# Design review: a minibinder against an NADPH-dependent FMN reductase

Target, the reductase: MKILAILGSPRKGNSEILLEEAIKLCNGKKHELTIIKPCELNISGCTACDGCRDTGQCILRDDMDKVYPLLREAQRIIIASPIFFFGVPAQLKLLIDRCQSLWYEKYILKKIFPQPIKKKALLMLVGGMKKGEIGITCAEATLKAFLRTIDVREHKTLSYLGYDEPGAILKDLVALEKVKYATKELLKND

Starting binder, 84 residues: QEIKMEFDREHGVAFVEIKSTSEIEDEELKKFAEKLFKEAKEKGVEEVIITVFDENGELVKALEVFEDDNNNIEVVDFEGFLIR

Backbone model:
Amino acid sequence: MKILAILGSPRKGNSEILLEEAIKLCNGKKHELTIIKPCELNISGCTACDGCRDTGQCILRDDMDKVYPLLREAQRIIIASPIFFFGVPAQLKLLIDRCQSLWYEKYILKKIFPQPIKKKALLMLVGGMKKGEIGITCAEATLKAFLRTIDVREHKTLSYLGYDEPGAILKDLVALEKVKYATKELLKND
Amino acid sequence: QEIKMEFDREHGVAFVEIKSTSEIEDEELKKFAEKLFKEAKEKGVEEVIITVFDENGELVKALEVFEDDNNNIEVVDFEGFLIR
């Protein structure tokens, strides 16, 4: 199974710990795991040039060139991200905005790519504030639009609030066990 | 209003293009989309994609309609993703 893991965090922290727990289950011989970290990619933001309208392909040439095939081919997608200003971190948002070309391809050019199995995703969102529910809601809405653009209709979200210090979530064994369970469910071959 | 429908039978997708000379209220469009999906589902369609164009040919709305694993009709509104 082709699995794409995306770490939204620009630094080591609690969301990376959650992702590391999930990907421990992805190391079987039947799985092909690719990990991308937007903060390590050289990606320019969408310039709203509309150059992708007739082709479904962005005119900018950068590290998104290797990201687009990963998004198309992934059968399971795992995203771990902190909440930054009621959203996702800027580096992850750059990647999402550059998917405008995929949006044109699907909805305007009406190109549907064959998918041997239904795509599914697991989202793991971490907020530092205990009463940060609005941030979870806003970030999930952004990610839902992104997921629909890459033909993911089903996703599960795990949210964790009140985890600010890097590493704090390591002490929450219930949280780590929920990640393992949700990942096992994600990896089921339907 | 002018309505054009195109079917991708291999993938079970109906593409519906609407050209409207007047603004369509969001709630009216959502209700229309849900009704259209229910009718299309009887013909084996799994997803309806609706694009709305104004009289100048500009895209003003886009919706995706499908049924989730709990048999709930989901309507995803892509307002604001057209970057211009």

The site centred on a target helix carrying W103, K106 and Y107, with the K110–P114 loop on one side and R148 and R153 nearby. The starting binder met this aromatic, positively charged surface with acidic and hydrophobic residues from its strands, while its C-terminal loop reached W103, Q100 and C46.

All structures and changes in binding described here were computed, not measured. Each round was built on the best design so far, the current lead, and compared with it.

## The K110–P114 loop and the face around Y107

Round 1 made the substitution F15L, and the variant was predicted to be a worse binder than the current lead. F15, on the binder's second strand, had rested against target K110 and I112. With leucine there, no reliable bound arrangement emerged. A flat ring may cover the lysine's carbon chain and the isoleucine better than leucine can, though that remained an inference. F15 stayed.

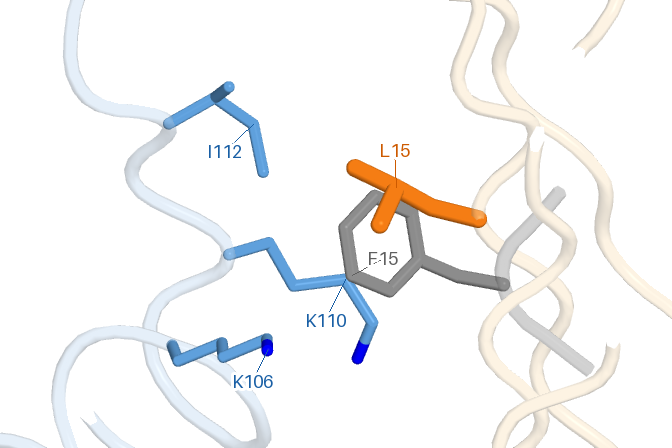
F15L beside target K106, K110 and I112, with the old side chain in gray, the new one in orange and target residues in blue. Dashes in these pictures mark polar contacts in a single prediction; the text counts only contacts that most of the models share.

Bearing H11N in round 2, the binder was modelled to bind more strongly. The histidine, in a binder loop, had leaned on target I112. Asparagine kept that contact and added a hydrogen bond involving the backbone, with target R153 as its partner. A compact polar residue may have let the loop settle more closely. H11N entered the lead.

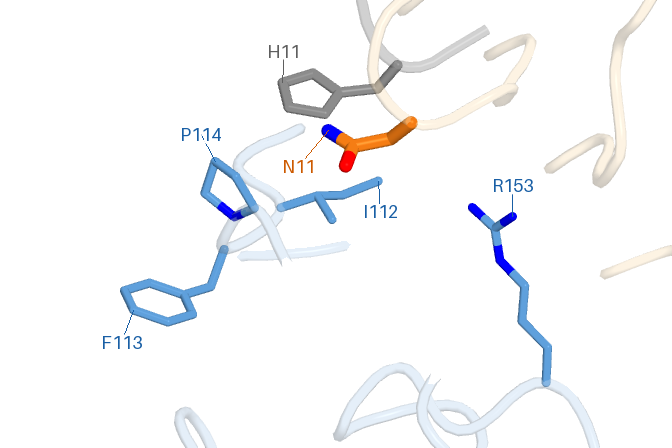
H11N with target I112, F113, P114 and R153.

Following F78K in round 3, the target was expected to be bound less well. F78, in the binder's C-terminal loop, had nestled among target W103, Y107 and A145. Lysine retained only Y107 of these and lay against target R148, bringing like charges together. Repulsion and poorer hydrophobic cover were plausible causes. Binder E74 also lost its salt bridge to target K144. The substitution was dropped.

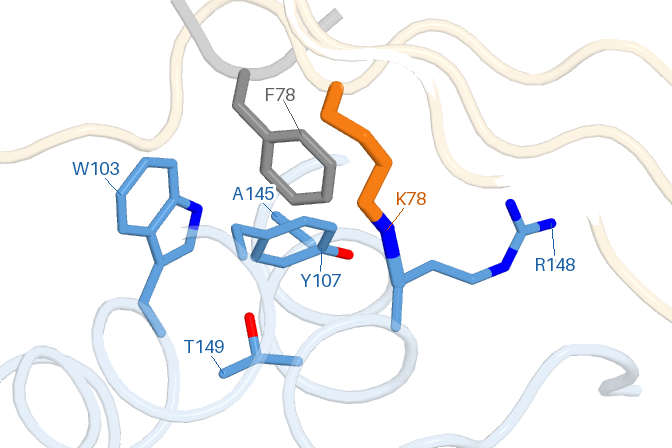
F78K among target W103, Y107, A145, R148 and T149.

Adding E64M in round 4 weakened predicted binding. From the binder's fourth strand, E64 had formed a salt bridge with target K106, hydrogen-bonded to Y107, and lain against Y107 and R148. Methionine preserved only the R148 contact, and binder E47 lost its bridge to target R153. A new bridge from binder E58 to target R53 apparently could not replace the carboxylate's work, so E64 remained.

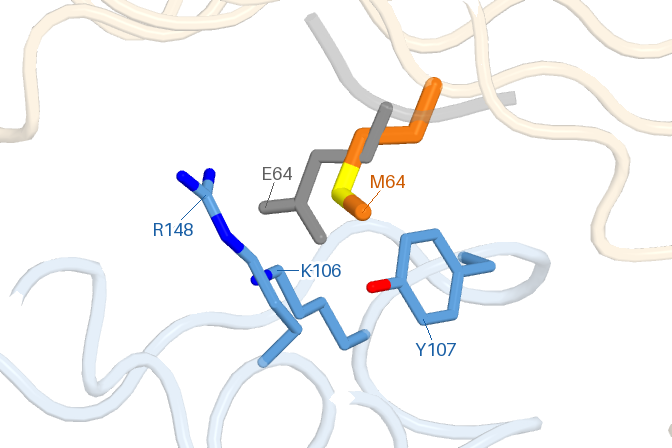
E64M near target K106, Y107 and R148.

Round 5 combined F15I and E74H, giving a far worse predicted binder. F15 had covered target K110 and I112, and E74, on the fifth strand, had paired with target K144. The variant could not be placed on the target with confidence. The result agreed with round 1 in suggesting a need for the ring at position 15, but the two substitutions could not be separated. Neither was kept.

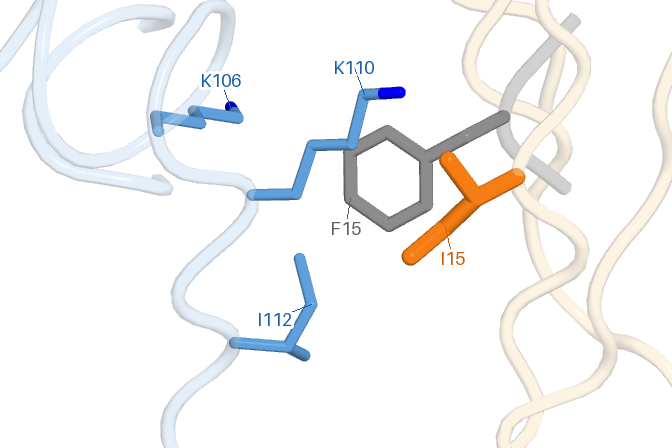
F15I beside target K106, K110 and I112.

With N11W and R84I in round 6, the binder was computed to bind less strongly. Tryptophan touched target P114 but gave up the asparagine's I112 contact and the hydrogen bond to R153. At the binder's C-terminus, R84 had been bridging to target D50, whereas isoleucine merely grazed D50, R53 and Y104. Either loss could have mattered, and both substitutions were discarded.

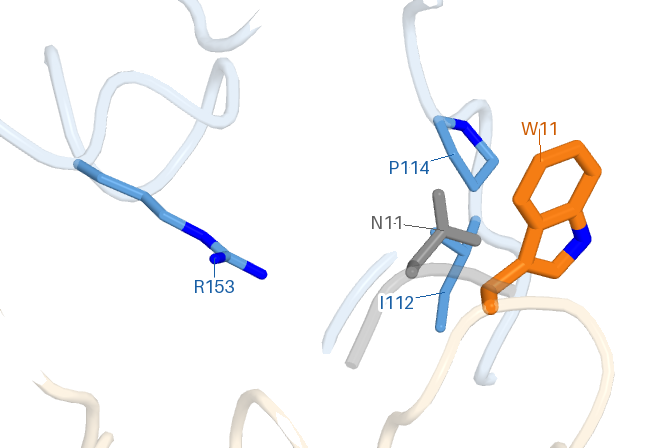
N11W with target I112, P114 and R153.

After V13M in round 7, the target was predicted to be bound worse than by the current lead. Valine and methionine both contacted target I112 from the binder's second strand, so the contacts did not explain the difference. Valine's preference for strands may have contributed. V13 was retained.

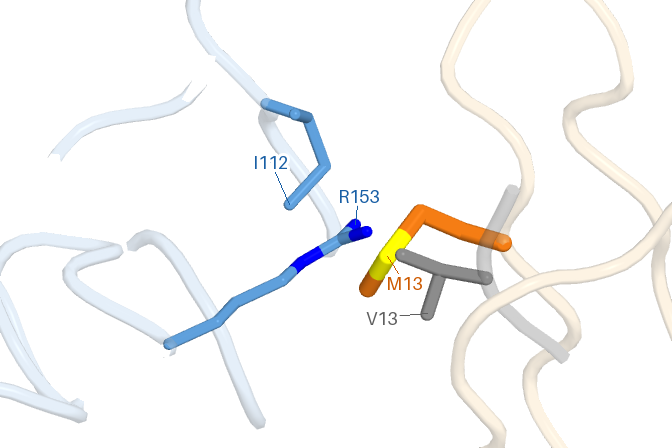
V13M next to target I112 and R153.

## The charges around K106 and the binder's tail

Introducing E64D in round 8 tightened predicted binding. Aspartate preserved the salt bridge to target K106 and both the hydrogen bond and the packing with Y107. It also formed a salt bridge with target R148, which glutamate had only touched, and binder E10 reached target P114. The shorter side chain seemed to place the same charge more favorably between the basic residues. E64D joined H11N in the lead.

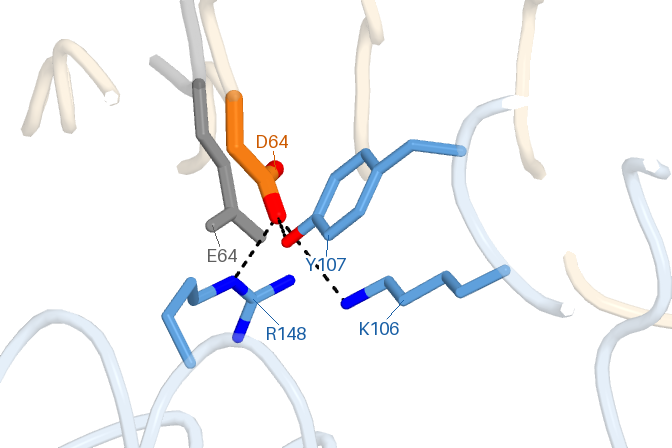
E64D near target K106, Y107 and R148.

Round 9 tested D64G, and this variant was a far worse binder in the predictions. Glycine made no lasting contact with the target, giving up the links to K106, Y107 and R148, although binder L59 gained a contact with target I108. Together with the methionine result, this pointed to a need for the carboxylate. Glycine may also have loosened the strand. D64 stayed.

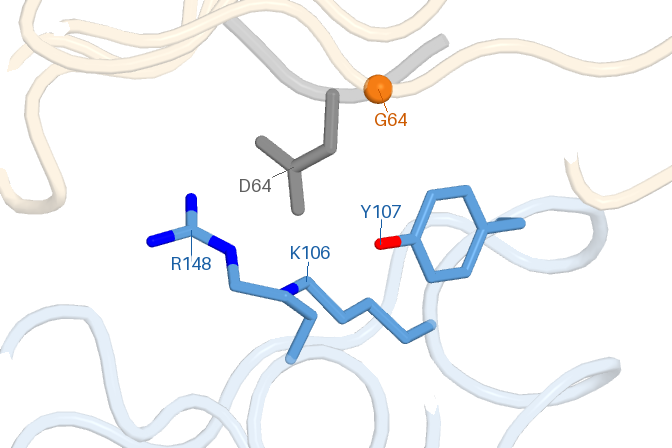
D64G near target K106, Y107 and R148.

Carrying R84Q in round 10, the binder had roughly unchanged predicted strength. In the current lead, the terminal arginine only brushed target D50 and Y104, and glutamine found no consistent partner. Binder E10 also slipped off target P114, at no evident cost. Both contacts appeared peripheral, and the lead was left as it was.

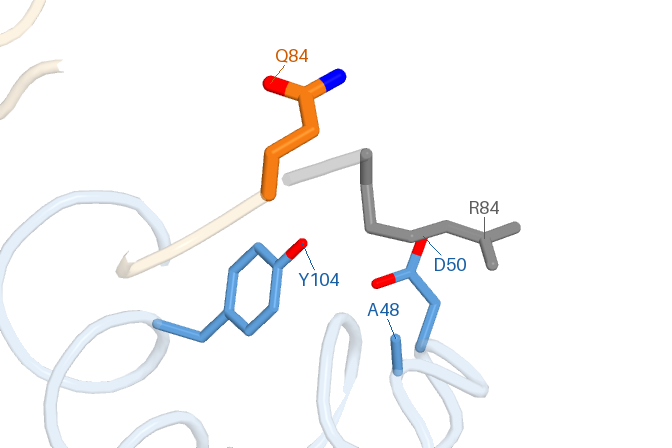
R84Q with target A48, D50 and Y104.

Following E47A in round 11, the target was modelled as less well bound. E47, on the binder's third strand, had bridged to target K106 and R148 despite sitting near the negatively charged D151. Alanine simply touched target R153. Elsewhere, binder L82 met target W103, but several contacts disappeared, including the hydrogen bond from binder N11 to the backbone of target I112. The acid's attractions probably outweighed its repulsion from D151, and E47 was kept.

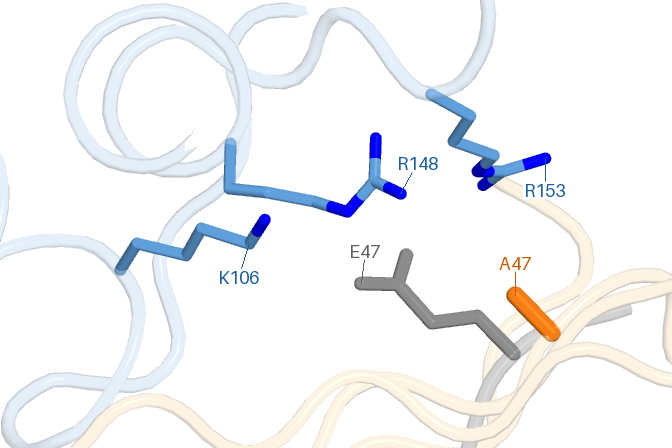
E47A facing target K106, R148 and R153.

Adding R84H in round 12 made little difference to expected binding. Histidine exchanged the arginine's glancing contacts with target D50 and Y104 for an equally faint one with A48, and binder E10 again left target P114. As with glutamine, the terminal side chain seemed to contribute little. R84 remained.

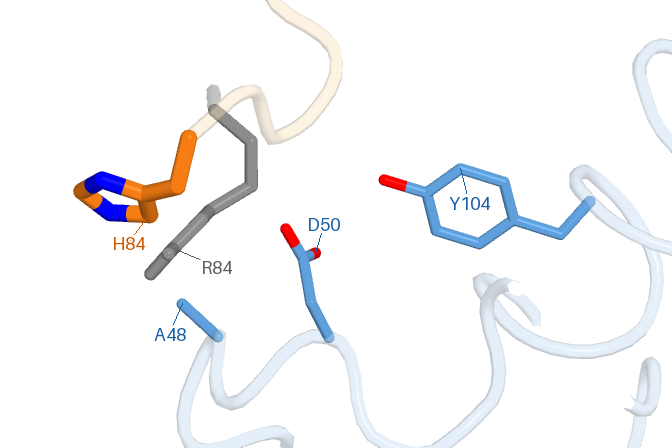
R84H with target A48, D50 and Y104.

## The W103–R148 surface and its rim

Round 13 introduced F78V, which gave a better predicted binder than the current lead. Valine still lay against target Y107, no longer touched A145, and replaced the ring's packing on W103 with a backbone hydrogen bond. Binder F81 gained contacts with target A145 and R148, and binder L82 with target W103. A smaller side chain apparently made room for its neighbors without bringing the charge that lysine had. The bridge from binder E74 to target K144 was lost here too, suggesting it was dispensable. F78V was carried forward.

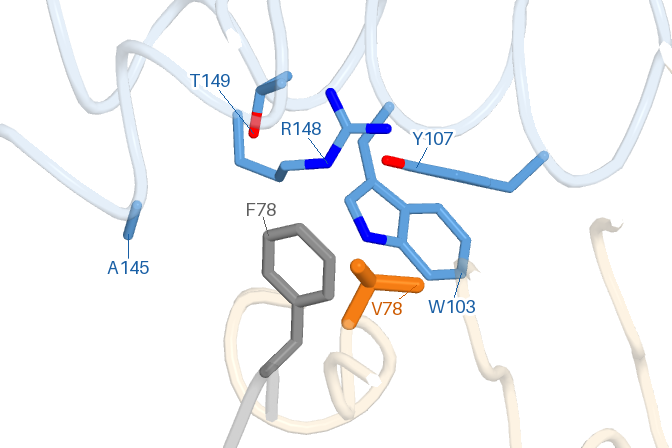
F78V among target W103, Y107, A145, R148 and T149.

Bearing K61A and F66Y in round 14, both on the fourth strand, the binder was predicted to bind more strongly. Position 61 had no persistent target contact before or after. Tyrosine kept the phenylalanine's packing against target R148 and R153 and added a hydrogen bond to R148, while binder F81 lost touch with that arginine. The hydroxyl offered a plausible explanation, but neither substitution was tested alone, and removing a lysine might also help against a basic surface. Both entered the lead.

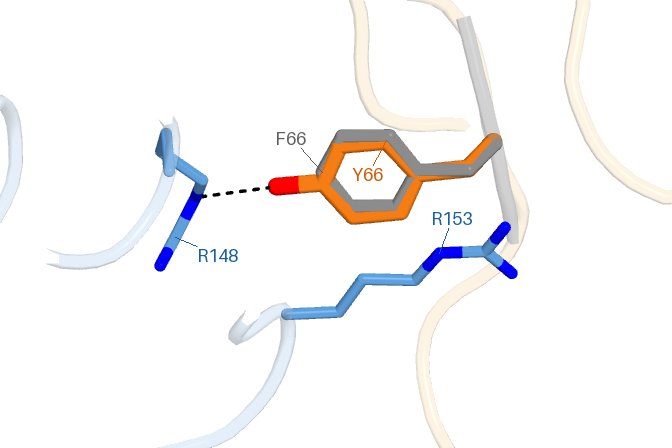
F66Y against target R148 and R153.

After D69E in round 15, the target was expected to be bound about as well as before. D69, in a binder loop, had bridged to target K120 and formed a backbone hydrogen bond with E154, while lying against that like-charged residue. Glutamate held none of these contacts. Relief from repulsion and new contacts, binder E46 with target K118 and binder V13 with target I112, may have offset the losses. D69 stayed.

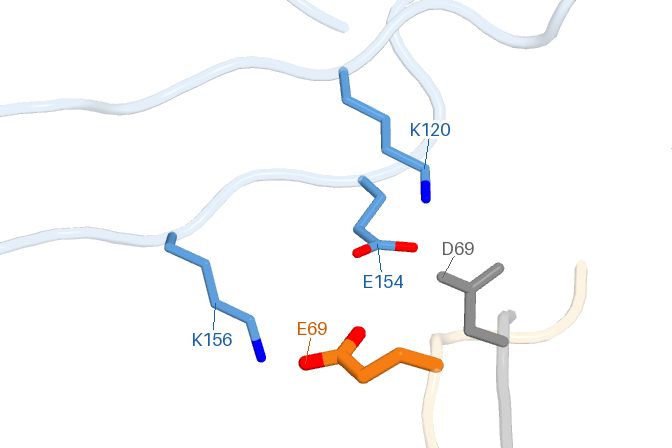
D69E near target K120, E154 and K156.

Adding L59P in round 16 made predicted binding far weaker. Proline contacted target W103 and I108 from this binder loop, just as leucine had, but the surrounding interface changed. Binder T51, F53 and G57 gained contacts, while binder E47 lost its bridge to target K106 and binder D69 left target E154. Proline's constrained backbone may have distorted the loop and shifted the binder. L59 was retained.

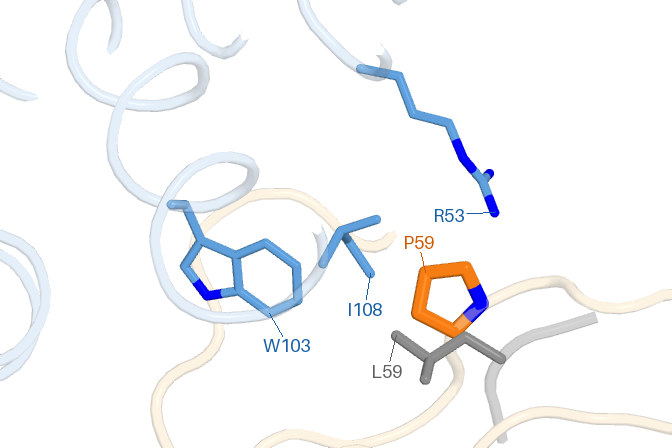
L59P with target R53, W103 and I108.

Round 17 tested M5I, and the variant was about as good a predicted binder as the current lead. Neither residue, on the binder's first strand, kept any contact with the target, consistent with a tolerated hydrophobic exchange away from the interface. It was not adopted.

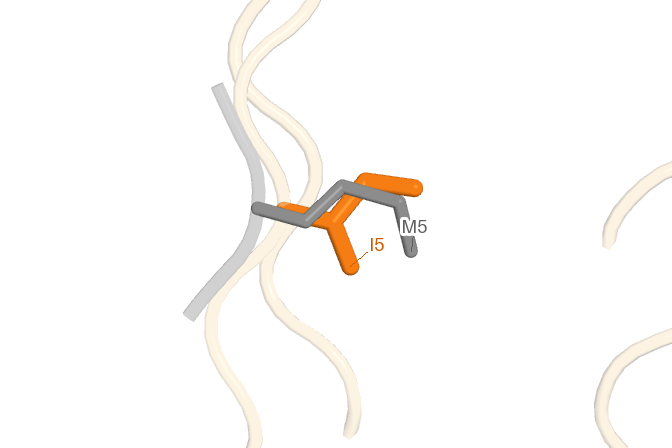
M5I, with no target residue close enough to be drawn.

## The assembled interface

The best design overall came from round 14 and carried H11N, K61A, E64D, F66Y and F78V. It was predicted to bind far better than the starting design, with a confidently modelled interface.

Final binder: QEIKMEFDRENGVAFVEIKSTSEIEDEELKKFAEKLFKEAKEKGVEEVIITVFDENGELVAALDVYEDDNNNIEVVDVEGFLIR

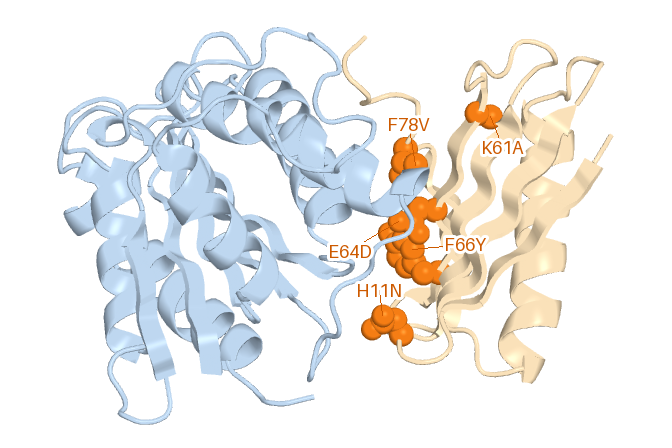
The whole final complex, with the target in pale blue, the binder in pale orange and side chains that differ from the start as orange spheres.

## What this target wants

The predictions favored acids at binder positions 47 and 64, facing target K106 and the neighboring arginines. Aspartate was preferred at 64, where it also hydrogen-bonded to target Y107. Tyrosine at binder position 66 suited target R148 and R153, although its benefit was seen only alongside K61A.

Along target K110 and I112, the predictions favored the binder's F15 ring, valine at 13 and a small polar asparagine at 11. Binder E6 and E17 paired with target K110 but were never varied. Around target W103 and Y107, the preferred arrangement had leucine at binder position 59 and a small hydrophobic residue at 78, leaving room for binder F81 and L82.

Binder positions 5, 69 and 84 tolerated the single substitutions tried. The predictions argued against removing either central acid, placing a positive charge at 78 beside target R148, replacing the ring at 15 with an aliphatic side chain, or putting proline at 59.